# Nanobody substitutions against a ribonuclease P protein

The target is the ribonuclease P protein component from Spirochaetaceae.

Target sequence: MKENLTKNERLGKKSDLNRIFANGNTSKCYGAKILFLKSSLTYSRFAITIVRKFGNAVERNYTKRIFREFFRKQKFSIKESYDIVFVVYPGDFSYQNRLEQFNLLIKRANLVKSH

Starting nanobody, numbered sequentially along the chain: QVQLVESGGGLVQAGGSLRLSCAASGNISGIYLMGWYRQTPGSQRELVATITIDNGRPAGNTNYVDSVKGRFTISGDNAKNTVYLQMSSLKPEDTAVYYCNLERLSPGGDEVDHYWGQGTQVTVSS

Folding the sequences together gives this model.
């Protein structure tokens, strides 16, 4: 079964993002931060935002794409009913480094399903 | 266009207290996160505490790194666009340069603007 990230699973509305920034829990590692908040939906939603002036357009688009891929491939192992925002910081980070950042933050946020 | 000025650092004995202040100026509106990070030589900046601000007013949502929970308190003063970090029961391990940070969503919502202060040194002697 192919892991897809539907339009409903994306946090796109500014009001939703503002609510998560206003009310969300926060955890950080080197190179990235997570904000997350329990929601009333039956599924989790995801957004990636990057720090302004992060690299060039190619680097920014690549970084957003790999974080979306990380979430898409792991979404069935992540708790449902959360709004999740990653804030990604610049640095000399490989693909593997970024995957480690993603996994660490999901674990620190206690967003891995128990069973 | 946003400037952050920290104050209140210094030398204090273990078990003592300090209060850091971060005054924000410039064109600041809407919802944003303010907070404190700290850094020792040779290490990356580490998150200490954050507080959410809504149009200059503390929104009440705070977050702390585990190592400072129960000892540090972040608060805001909506009349002064100022955020405070009250540090109590200080330990030598709290010695670092403390930086104020402000983050907010860009108008498009796909980027974050962030601003840093110059840093203030906190030194905790045993």

All structures and binding outcomes here come from prediction rather than measurement.

## Round 1: T to E at position 52, D to E at position 110

Together, T to E at position 52 and D to E at position 110 appear to compromise predicted binding, so the starting design remains the reference. There, T52 in CDR2 hydrogen-bonds to the backbone of target F21 and A22. D110 in CDR3 forms a salt bridge with target K64 and backbone hydrogen bonds with T49 and I50. The variant has no reliable pose, and the two effects cannot be separated.

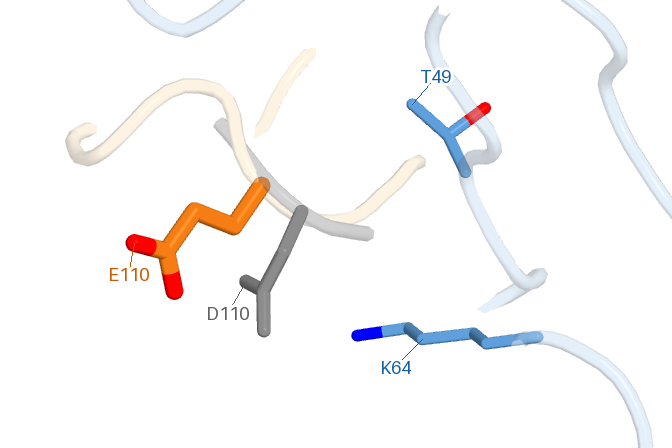
D to E at position 110 near target T49 and K64, with the old side chain gray, the new one orange and target residues blue. Dashes in these pictures mark polar contacts in a single prediction; the discussion ignores those that don't recur across predictions.

## Round 2: D to Y at position 113

If D to Y at position 113 is introduced, binding is predicted to weaken. D113 in CDR3 lies against target R52 and forms a salt bridge with it. The variant cannot be placed with confidence, but tyrosine lacks the negative charge, so loss of that pairing is a likely cause.

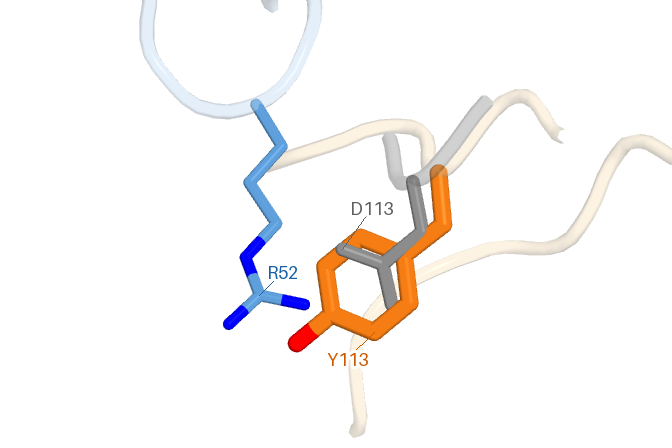
D to Y at position 113, with target R52.

## Round 3: L to F at position 105, E to Y at position 111

For L to F at position 105 with E to Y at position 111, the predicted outcome is a loss of affinity. In the reference's CDR3, L105 rests on target helix residues L17, N18 and F21, while E111 touches target R52 and pairs with R60. No dependable pose emerges. Either the added bulk or the missing charge could be responsible.

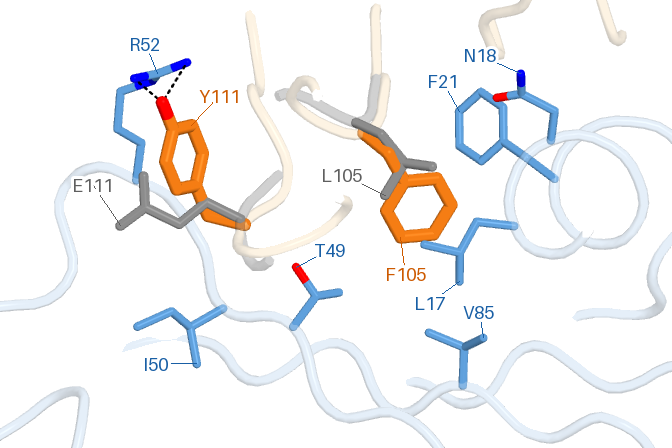
L to F at position 105 and E to Y at position 111, with target residues including L17, F21 and R52.

## Round 4: P to L at position 107

Should P to L at position 107 be adopted, the target is expected to be held about as tightly. P107 in CDR3 only grazes target K14 and R52. With leucine, the backbone hydrogen-bonds to K14, but binder N63 loses its bond to target G24 and binder H114 its contact with target Y89. These changes may offset each other, and the reference stands.

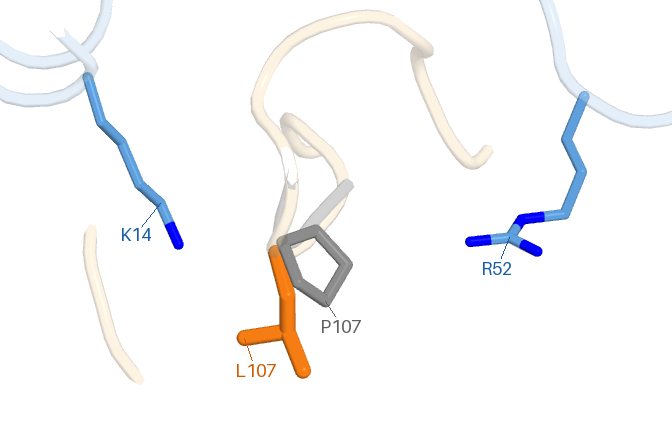
P to L at position 107, with target K14 and R52.

## Round 5: T to S at position 52

T to S at position 52 appears to boost predicted binding, and the variant becomes the reference. Serine keeps the hydroxyl group and drops a methyl. It still sits against target A22 and hydrogen-bonds to its backbone, although the bond to F21 is gone. The contacts do not explain the gain, but a smaller side chain may fit more easily against this end of the helix.

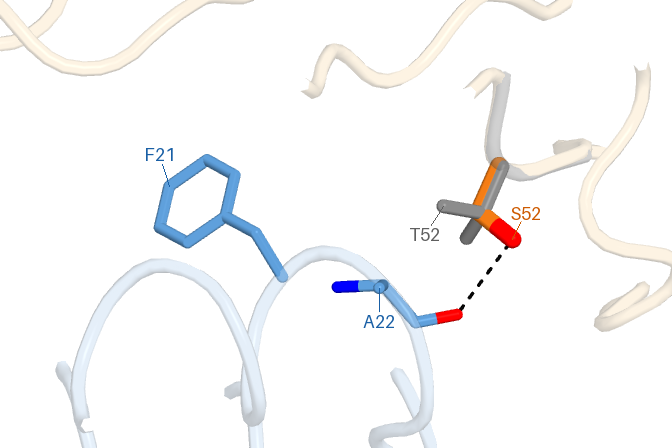
T to S at position 52, with target F21 and A22.

## Round 6: L to F at position 105, D to E at position 110

If L to F at position 105 and D to E at position 110 are introduced, modelled binding stays about the same, and neither is kept. F105 retains target F21 but trades K14 and L17 for strand residues T49 and V87. E110 preserves both the K64 salt bridge and the backbone bond to I50. This tolerance casts suspicion on binder E52 in round 1 and Y111 in round 3, although the reference has since changed.

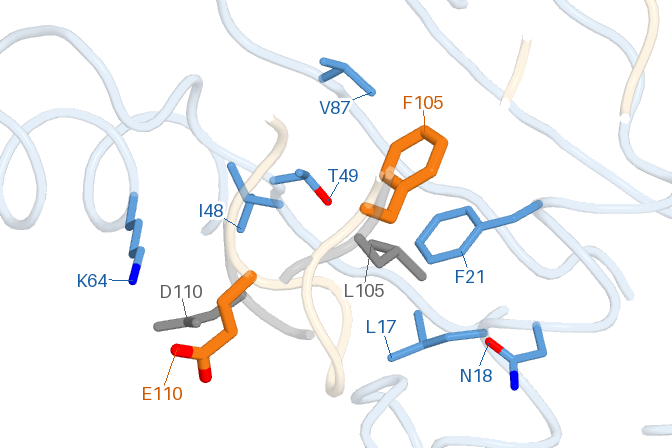
L to F at position 105 and D to E at position 110, with target residues including F21, T49, K64 and V87.

## Round 7: G to S at position 108

For G to S at position 108, the prediction is essentially no change in affinity. Neither residue makes steady contact with the target, so this CDR3 position seems able to accept a small polar group at little cost. The reference is unchanged.

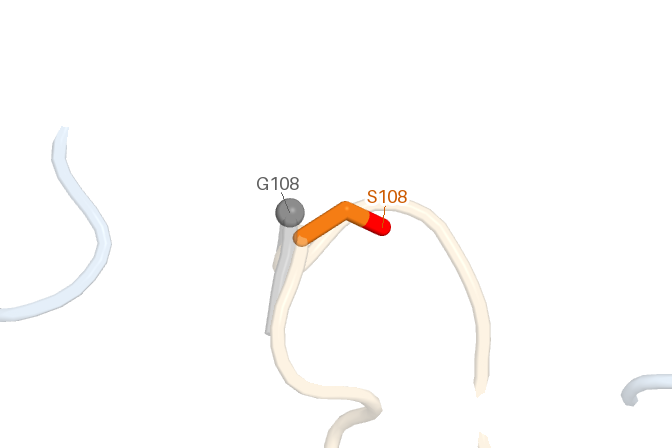
G to S at position 108, with no target residue near enough to draw.

## Round 8: V to R at position 112

Should V to R at position 112 be adopted, the target is predicted to be held far more weakly. V112 in CDR3 nestles against target T49 and V87, while its backbone hydrogen-bonds to those of I50 and R52. Valine suits such strand-like pairing. Arginine yields no trustworthy pose, probably because a long, charged side chain fits poorly in this compact, largely nonpolar site.

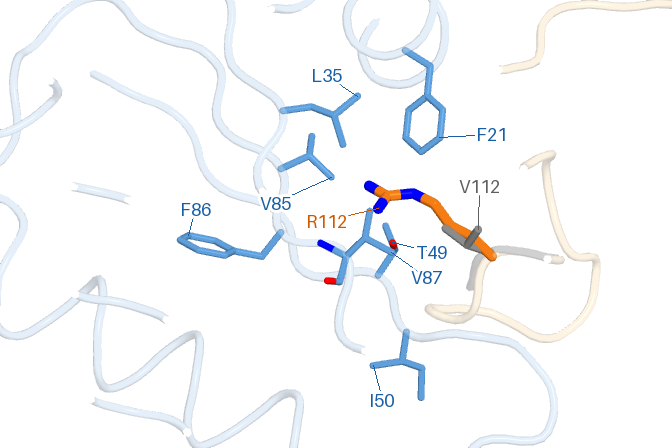
V to R at position 112, laid onto the reference's pose, with target residues including F21, T49, I50 and V87.

## Round 9: G to S at position 108, H to Q at position 114

G to S at position 108 with H to Q at position 114 appears to boost predicted binding, and both enter the reference. S108 again makes no steady contact. H114 in CDR3 lay against target V51 and Y89, which Q114 only brushes, and binder V112 loses its contact with target V87. Since S108 alone was neutral, the gain probably comes from Q114 or from the combination. The thinner contacts do not account for it.

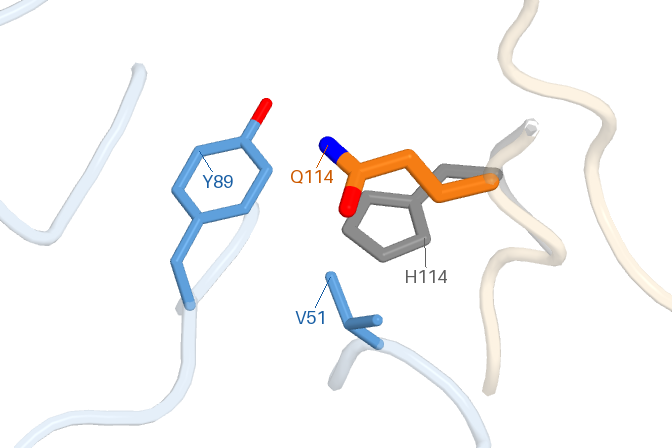
H to Q at position 114, with target V51 and Y89.

## Round 10: S to I at position 106, P to M at position 107

If S to I at position 106 and P to M at position 107 are introduced, binding is expected to stay about the same. Both original CDR3 residues hydrogen-bond to target K14 through their backbones. I106 keeps that bond, which needs no particular side chain, while M107 scarcely reaches K14. Binder D110 and V112 gain some packing, but the reference stands.

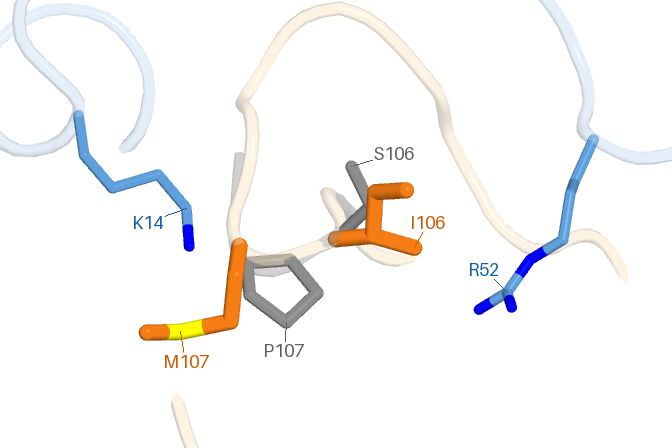
S to I at position 106 and P to M at position 107, with target K14 and R52.

## Round 11: M to V at position 34, G to L at position 109

For M to V at position 34 with G to L at position 109, the predicted outcome is a gain of affinity, and both are carried forward. Position 34 in CDR1 has no steady target contact before or after. In CDR3, glycine offered almost nothing, whereas L109 packs against target K14 and L17. Binder V112 also gains target F21 and V87, while binder residues 105 to 107 give up their contacts with K14.

Leucine suits the nonpolar surface formed by L17 and the lysine's hydrocarbon stem. That is a plausible source of the gain, though an indirect effect of V34 cannot be excluded.

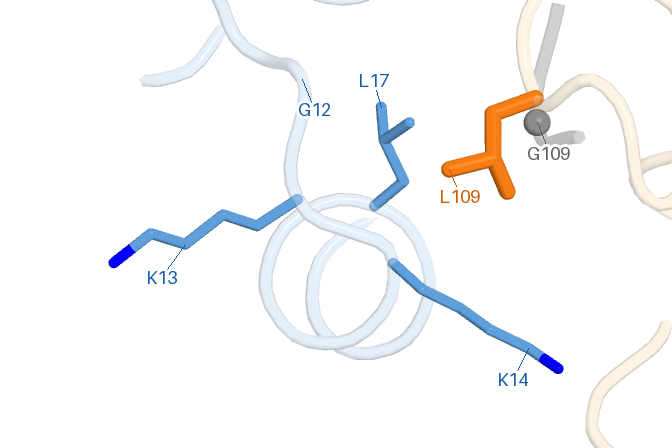
G to L at position 109, with target G12, K13, K14 and L17.

## Round 12: E to Y at position 111, D to W at position 113

Should E to Y at position 111 and D to W at position 113 be adopted, the target is predicted to be held more weakly. Y111 replaces the salt bridge to target R60 with a hydrogen bond and packing on K53 and R60. W113 loses the R52 salt bridge and finds no steady partner. Binder D110 also loses its backbone bond to target I50. Aromatic rings seem poor replacements for acids on this basic surface.

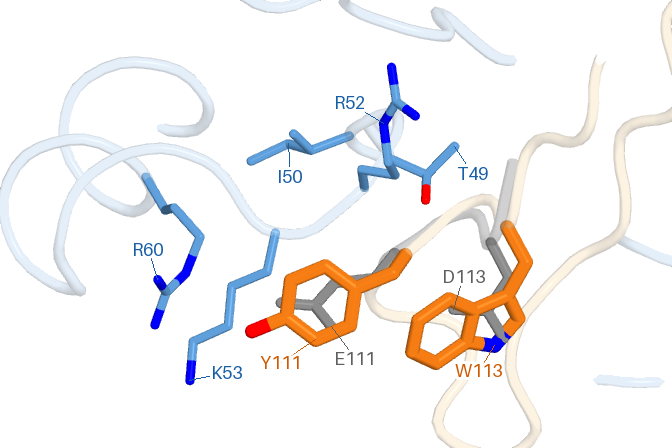
E to Y at position 111 and D to W at position 113, with target residues including R52, K53 and R60.

## Round 13: L to R at position 105, L to N at position 109

L to R at position 105 with L to N at position 109 appears to compromise predicted binding severely. R105 keeps target F21 and hydrogen-bonds to N18 but leaves L17. N109 only skims K14 and L17, where leucine packed. In CDR1, I31 loses target N18, F21 and A22, while Y32 gains F21 and K33. The new polar bonds apparently cannot repay the loss of nonpolar cover on the helix.

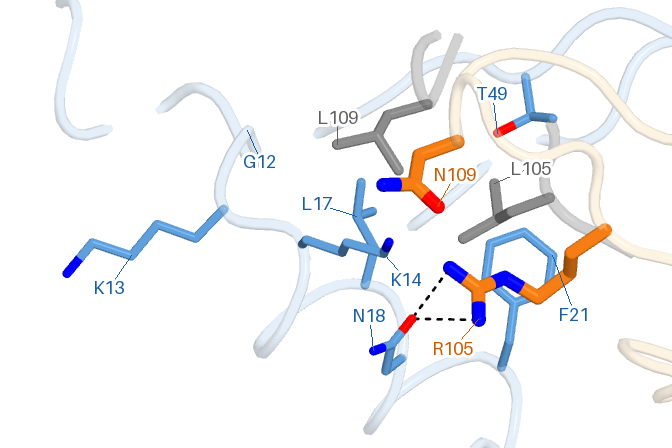
L to R at position 105 and L to N at position 109, with target residues including K14, L17, N18 and F21.

## Round 14: S to R at position 52, L to N at position 105

If S to R at position 52 and L to N at position 105 are introduced, binding is predicted to weaken greatly. No credible pose results. Arginine may be too large for serine's place against target A22, and asparagine is a poor chemical match for target L17 and F21. Either or both could cause the loss.

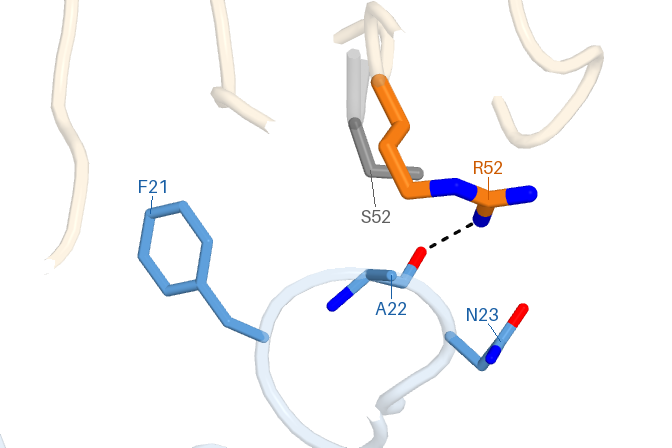
S to R at position 52, with target F21, A22 and N23.

## Round 15: L to R at position 33, L to I at position 109

For L to R at position 33 with L to I at position 109, affinity is predicted to be about unchanged, and the reference stays. In CDR1, R33 gives up leucine's contact with target F21 and lies near the like-charged target K33. I109 keeps target K14 and L17 and adds G12. The pose shifts: binder I31 loses its helix packing, while binder S29 bonds to K14 and Y32 meets F21. These new contacts may compensate.

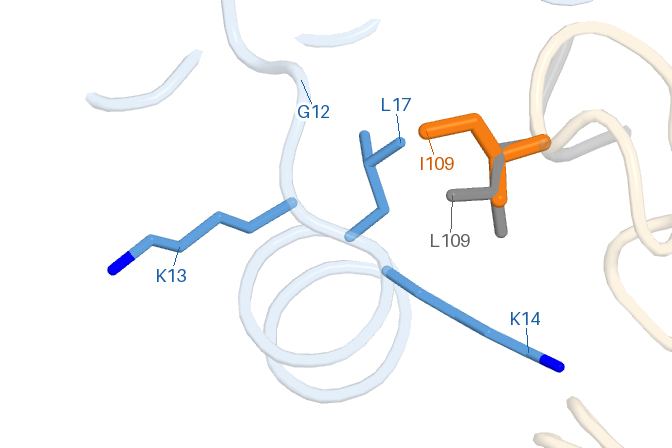
L to I at position 109, with target G12, K13, K14 and L17.

## Round 16: S to W at position 52, L to Y at position 109

Should S to W at position 52 and L to Y at position 109 be adopted, the target is expected to be held far more weakly. W52 lies on target F21 and A22 but loses serine's hydrogen bond. Y109 extends beyond target K14 and L17 to N18 and F21, and hydrogen-bonds to N18 and T49. Despite these additions, the two rings may crowd the helix. Binder I31 loses its packing there, although round 15 suggests that this alone need not be costly.

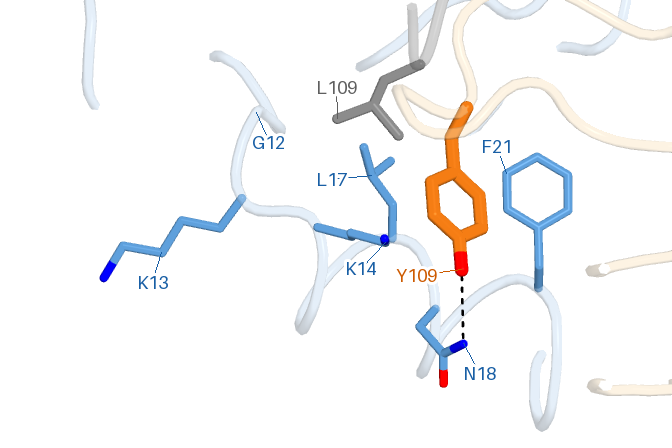
L to Y at position 109, with target residues including K14, L17, N18 and F21.

## Round 17: A to T at position 59, D to Y at position 113

A to T at position 59 with D to Y at position 113 appears to compromise predicted binding sharply. Position 59 in CDR2 makes only glancing contact with target A22 either way. Y113 rests on target R52 without a salt bridge, and binder Y32 again takes over from I31 at target F21. The missing charge probably contributes, as in round 2, but the share due to T59 is unknown.

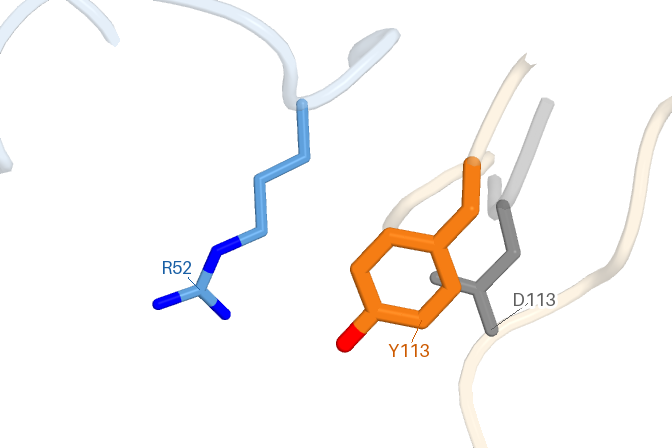
D to Y at position 113, with target R52.

## The final design

The best design is the reference from round 11, which carries V34, S52, S108, L109 and Q114. It is predicted to bind far better than the start, with moderate confidence in the modelled interface.

Final sequence: QVQLVESGGGLVQAGGSLRLSCAASGNISGIYLVGWYRQTPGSQRELVATISIDNGRPAGNTNYVDSVKGRFTISGDNAKNTVYLQMSSLKPEDTAVYYCNLERLSPSLDEVDQYWGQGTQVTVSS

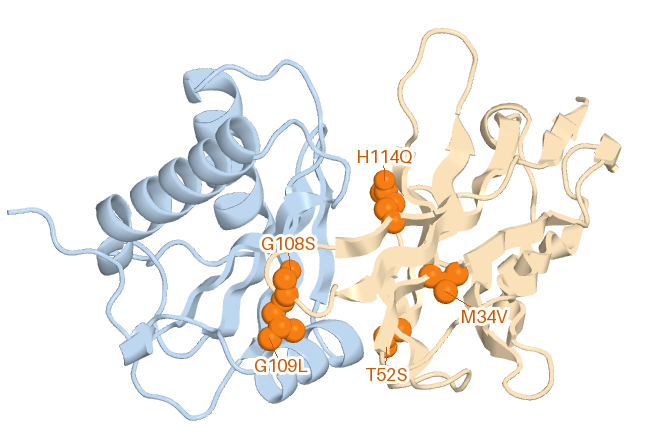
The whole final complex, with the target pale blue, the binder pale orange and side chains that differ from the start as orange spheres.

## What the predictions favor for this target

The predictions favor nonpolar cover on the target helix around L17 and F21, supplied by binder I31, L33, L105 and L109. Variants with F105 or I109 hold level, while those with polar residues at 105 or 109 fare much worse, though all involve paired substitutions. Binder position 52 favors a small hydroxyl residue against target A22, with serine ahead of threonine.

Along the target's strand, the models favor compact V112, with the backbones of binder 110 and 112 bonded to target I50 and R52. Acids meet the surrounding basic residues: binder E103 with target K33, D110 with K64, E111 with R60 and D113 with R52. Framework residues Y37, Q44, L47, N61 and N63 add contacts along target N23 to Y30, but neither they nor E103 were varied. Binder positions 106 to 108 tolerate the changes tried, and glutamine appears to suit 114.

The predictions argue most directly against arginine at binder position 112 and tyrosine at 113. From paired substitutions, they also discourage large or charged residues at 52 and tyrosine at 109 or 111, even where a ring adds contacts.